The binder covers a largely helical surface of an oomycete Complex 1 LYR protein domain-containing protein, along with the adjoining loops. Exposed tyrosines and other nonpolar side chains lie here among arginines and polar residues. The binder is a 94-residue minibinder that meets this surface with its first and third helices. Every structure and outcome described here is computed, and none rests on a binding measurement.

Target sequence: MSSKQAVLRLYKCMLRDASQFESYNYRRYAQRRVREEFRKNKSLPIGSAEAEKAVEVGHANAGMLHRQVIISKLYPPQLKSIMEQRC

Starting binder sequence: GEEEEEDEAFDKFVFKAFALQEKLAALALVPGLSPEDRAAARRSILRRIKAQFKRFEKLFADQPPSSPEVALARDIFRQYRRLFRRLDAAERRQ

Predicted complex (target, then binder):
Amino acid sequence: MSSKQAVLRLYKCMLRDASQFESYNYRRYAQRRVREEFRKNKSLPIGSAEAEKAVEVGHANAGMLHRQVIISKLYPPQLKSIMEQRC
Amino acid sequence: GEEEEEDEAFDKFVFKAFALQEKLAALALVPGLSPEDRAAARRSILRRIKAQFKRFEKLFADQPPSSPEVALARDIFRQYRRLFRRLDAAERRQ
């Protein structure tokens, strides 16, 4: 798998996980951060040390994101307030 | 600029908050931990959570409640409360 294909796969997996948050605020933040990191990193020179470091950081962030989704499903919000439903 | 510094500070707050939530969730699952060790870990996590929210208040005190940062921080705080309630319930079963 090429490094470009690996980066795109990582991005897709992270967006899939980010979309699973039940909380609107968690979901919105996670989706924004994933998109921002992808945009920032895609301009890095292919094969550069900066690009390789970004992939390493991306994998660590993907793991944390996935674990946060699991936690949100195991410990879901109780009754929602009006502010939480339609802000 | 200042805008980039505020974005980095908020992202750091969120990262540390997620890491502390993972530690708290794991604490509820660890078998064989003595009540004293569990209480000490709980106090350490709580102290770190309070420090994180104190820093958040300094950075975002002038933001309206509807701002994305304040709204997310509120949801993060509520998740901590759920995790602590689950930990307290598990301790009572022991």
């Amino acid at each position: 798998m090429s490094s470009k294909q690996a980066v795109l796969r990582l991005y897709k997996c992270m967006l899939r996980d980010a979309s699973q948050f039940e909380s609107y605020n968690y979901r919105r933040y996670a989706q924004r951060r994933v998109r921002e990191e992808f945009r920032k990193n895609k301009s890095l020179p292919i094969g550069s040390a900066e690009a390789e470091k970004a992939v390493e950081v991306g994998h660590a962030n993907a793991g944390m994101l996935h674990r946060q989704v699991i936690i949100s499903k195991l410990y879901p919000p109780q009754l929602k307030s009006i502010m939480e439903q339609r802000c | 600029g200042e805008e980039e510094e505020e974005d980095e500070a908020f992202d750091k707050f969120v990262f540390k908050a997620f890491a502390l939530q993972e530690k708290l969730a794991a604490l509820a699952l660890v078998p064989g931990l003595s009540p004293e060790d569990r209480a000490a870990a709980r106090r350490s996590i709580l102290r770190r959570i309070k420090a994180q929210f104190k820093r958040f208040e300094k950075l975002f005190a002038d933001q309206p409640p509807s701002s994305p940062e304040v709204a997310l921080a509120r949801d993060i705080f509520r998740q901590y409360r759920r995790l602590f309630r689950r930990l307290d319930a598990a301790e009572r079963r022991q």

At the outset, binder helix 1 lays Phe10 and Val14 against target Tyr29, and Phe15 against target Met64. Binder Asp11 hydrogen bonds to target Tyr29 and forms a salt bridge with target Arg33. On binder helix 3, Leu72 rests against target Asn25, Tyr26 and Tyr29, while the later turns follow the target loop around Tyr75. All mutations are in the binder, and each variant is compared with the working design, the best one up to that point.

The first variant, p.Ile76Phe, is predicted to be deleterious. Binder Ile76, on helix 3, sits against target Tyr26, whereas the phenylalanine only grazes that ring. Binder Asp75 and Arg78 gain contact with target Pro77, and binder Gln79 with target Tyr26, but binder Arg82 loses its hydrogen bond to the target Tyr75 backbone. A rigid aromatic ring seems to fit this spot less well than the aliphatic side chain.

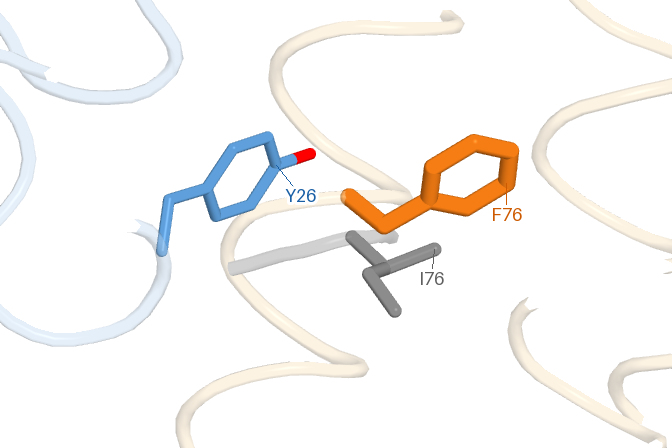
Close-up of p.Ile76Phe beside target Tyr26, with the old side chain in gray, the new one in orange and target residues in blue. Throughout, dashed lines are the polar contacts of just the one model drawn; the text goes by what most predictions agree on, which may be fewer bonds.

Combining p.Ala25Glu with p.Ile76Thr is predicted to be strongly deleterious. The binder can no longer be placed reliably, so the new contacts are unknown. The original residues both make nonpolar contacts, binder Ala25 on helix 1 with target Ile71 and binder Ile76 with target Tyr26. Putting a charge at one site and a hydroxyl at the other could spoil either patch, and the two effects cannot be separated.

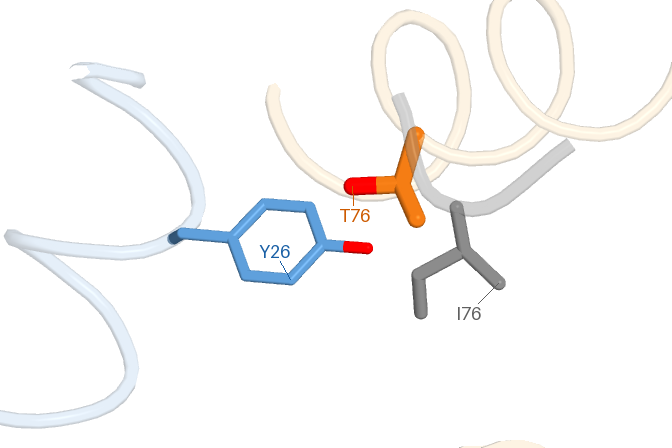
The p.Ile76Thr site and target Tyr26, with the variant laid onto the earlier design's pose.

For p.Phe18Asp with p.Ile76Met, the prediction is strongly deleterious, and no dependable binding mode emerges. Binder Phe18, on helix 1, normally lies against target Tyr26, Met64 and Gln68, with a backbone hydrogen bond involving Gln68. Aspartate would replace that broad nonpolar surface with a small charged group that is costly to bury. Methionine keeps position 76 hydrophobic, but this pair alone cannot assign responsibility.

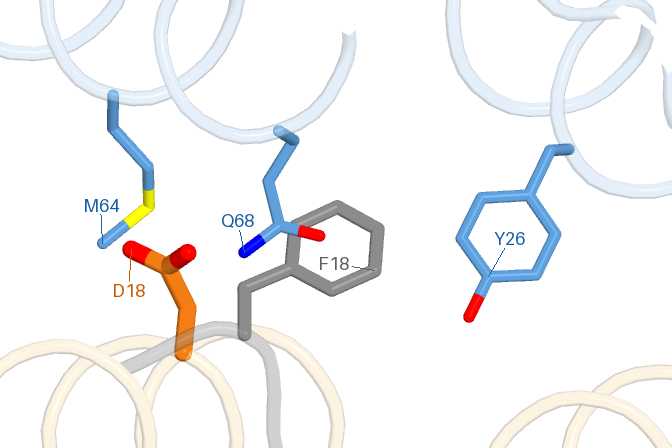
The p.Phe18Asp site with target Tyr26, Met64 and Gln68, the variant superposed on the earlier design's pose.

The pair p.Phe18Tyr and p.Ala25Phe is also predicted to be strongly deleterious. The arrangement of the complex becomes uncertain. Tyrosine keeps the ring at binder position 18 but adds a hydroxyl that needs room and a partner, while phenylalanine puts far more bulk where alanine touched target Ile71. Crowding at either site is plausible.

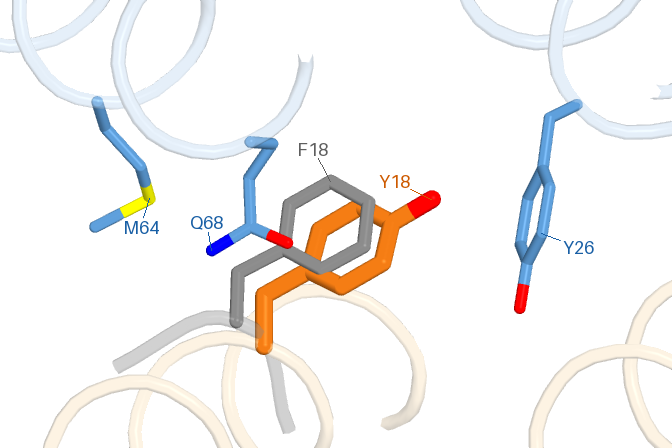
The p.Phe18Tyr site with target Tyr26, Met64 and Gln68.

On its own, p.Glu22Asn is predicted to be deleterious. Binder Glu22, on helix 1, forms a salt bridge with target Arg67 and lies against both that residue and target Ile71. The shorter, uncharged asparagine gives up these contacts and hydrogen bonds to target Gln68 instead. The new bond apparently does not make up for the lost charge pairing and packing.

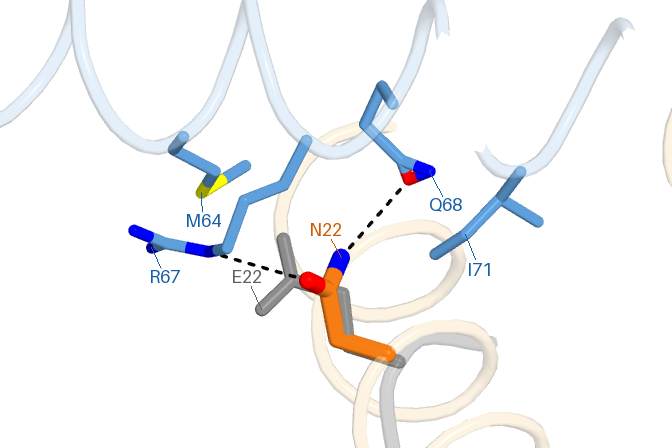
Close-up of p.Glu22Asn with target Met64, Arg67, Gln68 and Ile71.

Together, p.Ala25Val and p.Arg86Ala are predicted to be beneficial. The partners stay the same: binder Val25 touches target Ile71, and binder Ala86, late in helix 3, touches target Tyr75. Valine offers a little more nonpolar surface, and alanine keeps a contact without a long, flexible, charged side chain. Either could help, though the contacts do not show which. Both mutations enter the working design.

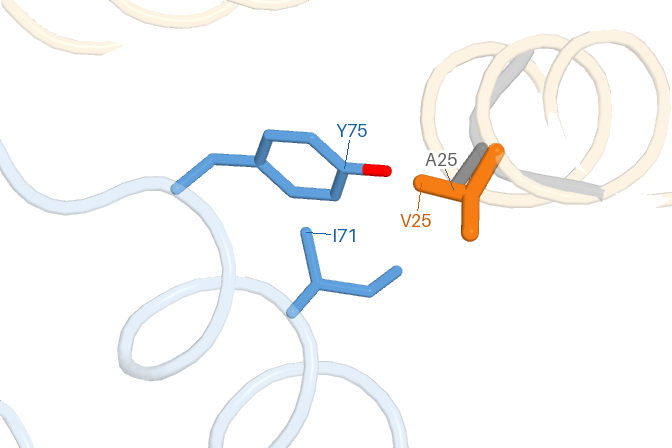
Close-up of p.Ala25Val with target Ile71 and Tyr75.

A strongly deleterious effect is predicted for p.Gln79Glu with p.Leu83Phe, both on helix 3. Binder Gln79 donates a hydrogen bond to the backbone of target Tyr75. Glutamate cannot serve as that donor and lies against target Tyr26 instead. Phe83 fails to keep the contact that leucine made with target Tyr75, and binder Ala86 also loses touch with it. Although binder Glu22 gains a hydrogen bond to target Gln68, the loosened hold around target Tyr75 probably matters more.

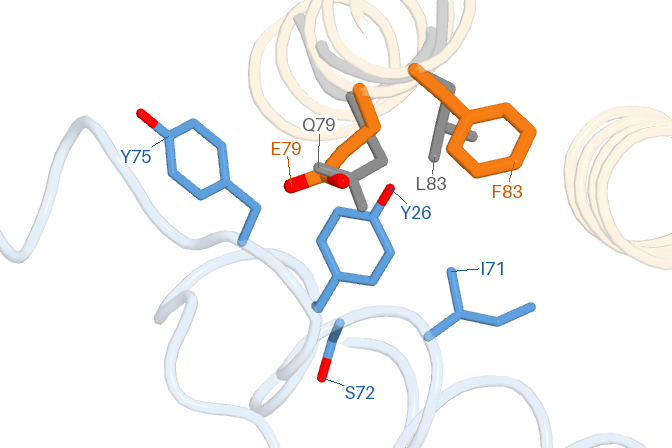
The p.Gln79Glu and p.Leu83Phe sites with target Tyr26, Ile71, Ser72 and Tyr75.

The variant carrying p.Phe10Tyr and p.Leu83Ile is predicted to be neutral. Binder Tyr10 meets target Tyr29 as the phenylalanine did, and binder Ile83 takes over the leucine's contact with target Tyr75. Binder Glu22 again picks up a hydrogen bond to target Gln68. Both replacements preserve the general size and character of the side chain, which may explain the tolerance. Neither is kept.

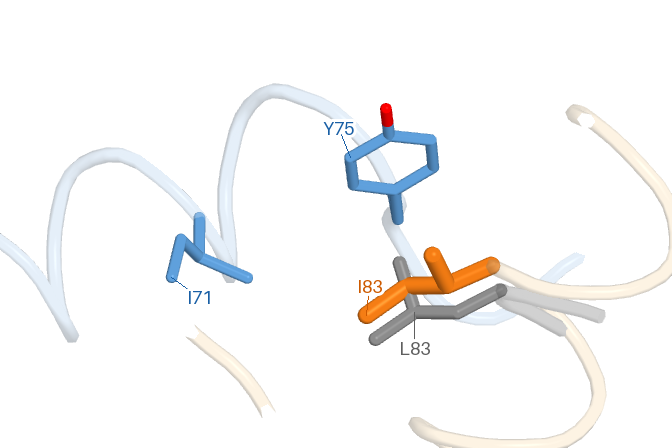
Close-up of p.Leu83Ile with target Ile71 and Tyr75.

The single mutation p.Phe18Thr is predicted to be deleterious. Binder Thr18 retains the contact and backbone hydrogen bond with target Gln68 but no longer reaches target Tyr26 or Met64. Elsewhere, binder Glu22 bonds to target Gln68, binder Asp75 and Arg78 touch target Pro77, and binder Arg82 loses its bond to the target Tyr75 backbone. With position 18 changed in isolation, the result suggests that the phenyl ring is valuable because it spans target residues that a small side chain cannot.

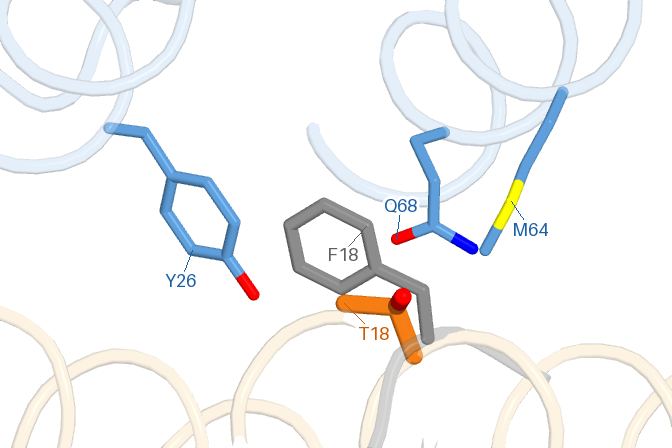
Close-up of p.Phe18Thr with target Tyr26, Met64 and Gln68.

When p.Phe18Asn accompanies p.Gln79Arg, the predicted effect is strongly deleterious. No trustworthy placement of the binder is found. Asparagine removes the ring from binder position 18, and arginine puts a longer, charged side chain where glutamine bonded to the target Tyr75 backbone. The threonine result makes the missing ring a likely contributor, but the arginine may add a cost of its own.

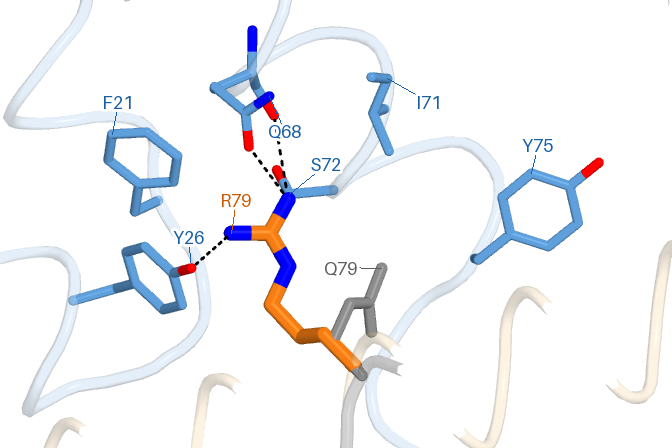
The p.Gln79Arg site with target Phe21, Tyr26, Gln68, Ile71, Ser72 and Tyr75.

The helix 1 pair p.Gln21His and p.Glu22Asp is predicted to be strongly deleterious. Binder Gln21 only brushes target Tyr26, Gln68 and Ile71 in the working design, whereas histidine hydrogen bonds to Gln68. Binder Asp22 keeps the salt bridge with target Arg67 and also bonds to Gln68. Further off, binder Asp75 touches target Pro77 and binder Ile76 gains a backbone hydrogen bond with target Tyr26. Against these gains, binder Asp11 comes near the like charge of target Glu36, and binder Arg82 loses its bond to the target Tyr75 backbone. The contacts do not readily explain so large a drop.

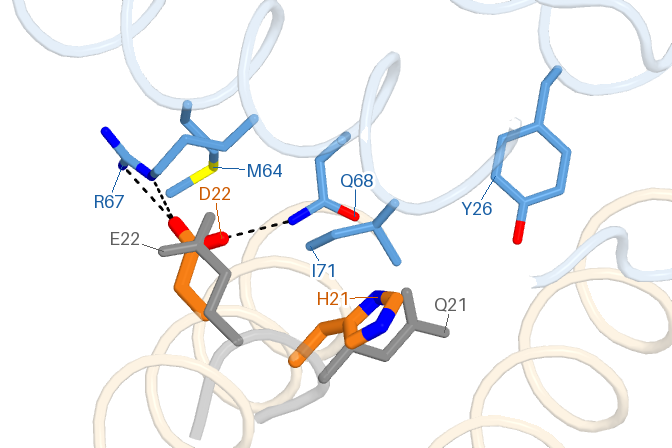
The p.Gln21His and p.Glu22Asp sites with target Tyr26, Met64, Arg67, Gln68 and Ile71.

Introduced alone, p.Ile76Met is predicted to be beneficial. Methionine lies against target Tyr26 as isoleucine did, and its flexible, unbranched chain may adapt to the ring better than either isoleucine or phenylalanine. Binder Glu22 gains a hydrogen bond to target Gln68, and binder Asp75 touches target Pro77. There are losses too: the backbone bond between binder Phe18 and target Gln68, the contact of binder Val25 with target Ile71, and the bond from binder Arg82 to the target Tyr75 backbone. Binder Asp11 also nears target Glu36, so the contacts give no simple account of the gain. Met76 joins the working design, and its success points to Asp18 as the likelier problem in their earlier pairing.

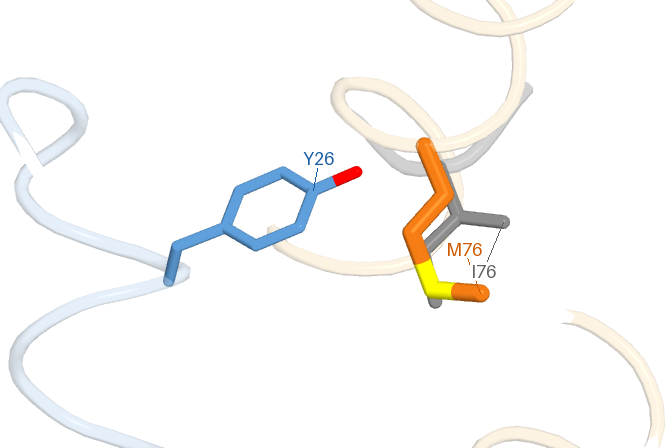
Close-up of p.Ile76Met with target Tyr26.

The prediction for p.Arg82Ser is deleterious. In the working design, binder Arg82 reaches from helix 3 along target Tyr75, Pro76 and Leu79 and hydrogen bonds to the Pro76 backbone. Serine retains only the contact with Tyr75. It is probably too short to follow the target loop as arginine does.

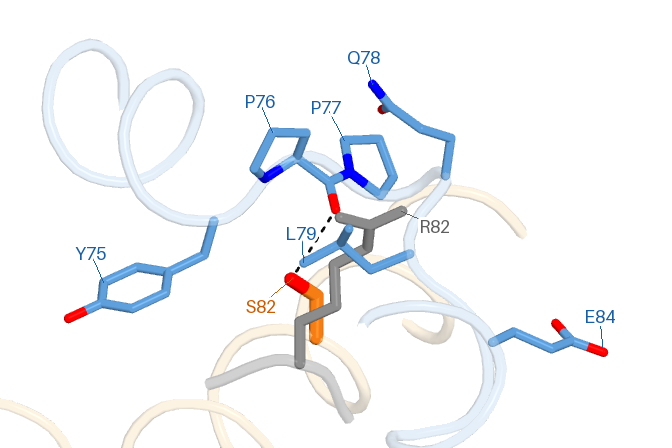
Close-up of p.Arg82Ser with target Tyr75, Pro76, Pro77, Gln78, Leu79 and Glu84.

Pairing p.Arg82Val with p.Ala86Gly is likewise predicted to be deleterious. Binder Val82, like serine, touches only target Tyr75, giving up target Pro76 and Leu79 and the backbone bond. Binder Gly86 keeps just a faint contact with target Tyr75. The shorter reach at position 82 could account for the result, though glycine may also destabilize the helix.

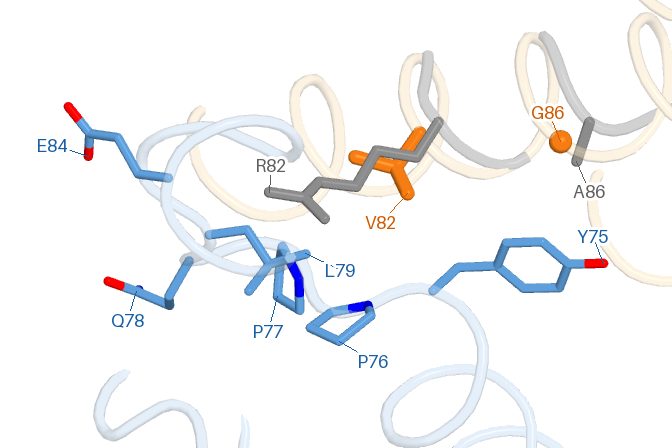
The p.Arg82Val and p.Ala86Gly sites with target Tyr75, Pro76, Pro77, Gln78, Leu79 and Glu84.

With p.Phe10His and p.Ala71Glu, the variant is predicted to be strongly deleterious. Binder His10 still meets target Tyr29, and binder Glu71, on helix 3, only skims target Asn25, as alanine did. The one lost interaction is the hydrogen bond from binder Asp75 to target Ser23. Histidine is more polar than the phenylalanine or tyrosine tolerated at position 10, and the new glutamate could disturb Asp75 a turn away. These are guesses, since the contacts change little for such a large effect.

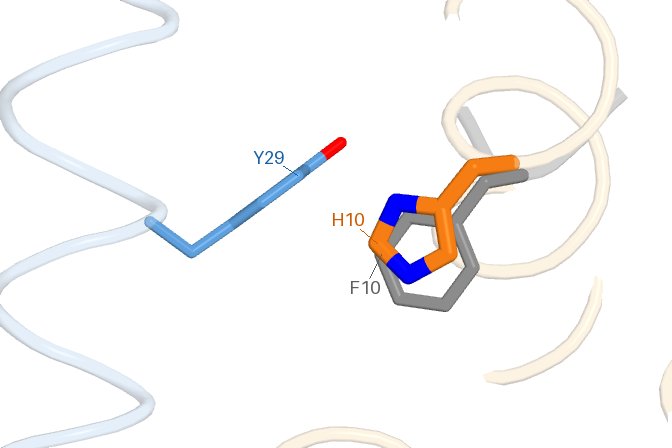
Close-up of p.Phe10His with target Tyr29.

The combination of p.Asp7Gln and p.Gln79Ser is predicted to be beneficial. Binder Asp7, early in helix 1, has no lasting target contact, and glutamine makes only a glancing one with target Arg32. Binder Gln79 at this stage hydrogen bonds to target Tyr26 and the Tyr75 backbone and lies against target Tyr75 and Pro77. Serine keeps only the backbone bond, and binder Ala86 loses its contact with target Tyr75. A compact donor may be enough at position 79, but fewer contacts do not explain an improvement, and neither mutation can be credited alone. Both are carried forward.

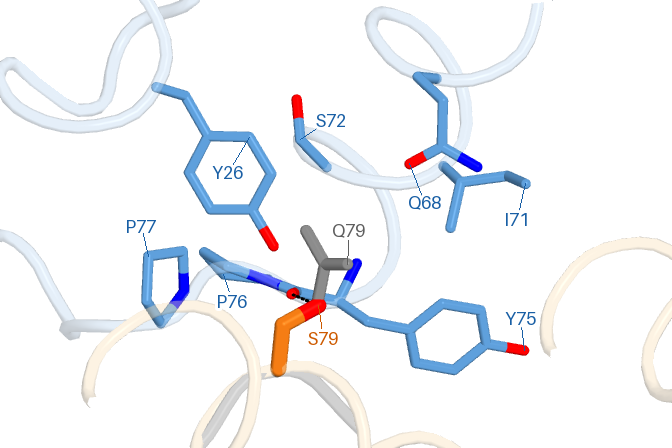
Close-up of p.Gln79Ser with target Tyr26, Gln68, Ile71, Ser72, Tyr75, Pro76 and Pro77.

A neutral outcome is predicted for p.Arg82Glu with p.Leu83Phe. Binder Glu82 touches only target Tyr75, losing the arginine's contacts with target Pro76 and Leu79 and its backbone bond. Binder Phe83 does rest on target Tyr75 here, unlike in its pairing with Glu79, and binder Ala86 regains that contact. Better packing on the tyrosine may offset the shorter reach, so arginine is not indispensable in every setting. The working design stays as it is.

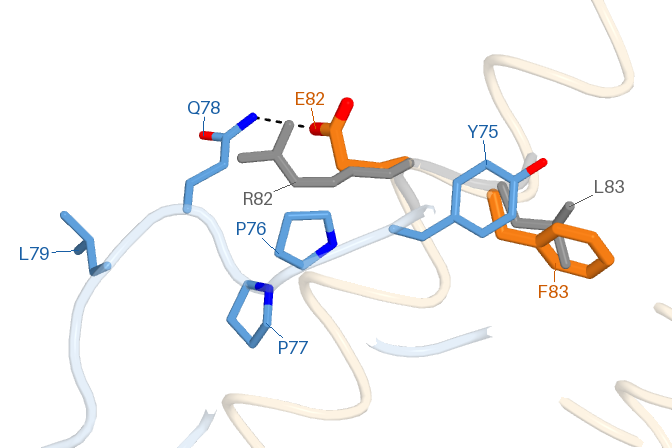
The p.Arg82Glu and p.Leu83Phe sites with target Tyr75, Pro76, Pro77, Gln78 and Leu79.

The best design overall carries p.Asp7Gln, p.Ala25Val, p.Ile76Met, p.Gln79Ser and p.Arg86Ala. It is predicted to be much better than the starting binder, and its interface is modelled with confidence.

Final binder sequence: GEEEEEQEAFDKFVFKAFALQEKLVALALVPGLSPEDRAAARRSILRRIKAQFKRFEKLFADQPPSSPEVALARDMFRSYRRLFRALDAAERRQ

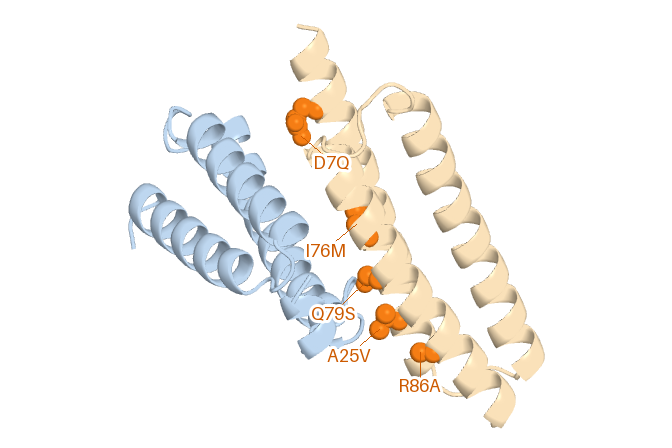
The whole final complex, with the target in pale blue, the binder in pale orange and the side chains that differ from the start as orange spheres.

The predictions favor a binder that covers the target's Tyr26, Tyr29 and Tyr75 with well-fitted nonpolar side chains. On binder helix 1, that means phenylalanine at 18 to span target Tyr26, Met64 and Gln68, and phenylalanine or tyrosine at 10 against target Tyr29. Glutamate is favored at binder position 22 to pair with target Arg67. On binder helix 3, the preferences are flexible methionine at 76 against target Tyr26, a small hydrogen bond donor such as serine at 79 for the target Tyr75 backbone, and a hydrophobic residue at 83. Arginine at 82 does better than short side chains at following the target loop. Binder Asp11, Val14, Phe15, Leu72 and Asp75 hold their main contacts from start to finish, though they are never varied.

The predictions disfavor a small polar residue at binder position 18, phenylalanine at 76 and asparagine at 22. Charge at 79, and charge or a large ring at 25, appear only in poorly performing pairs and so call for caution. Extra hydrogen bonds to target Gln68 are not in themselves a sign of a better design.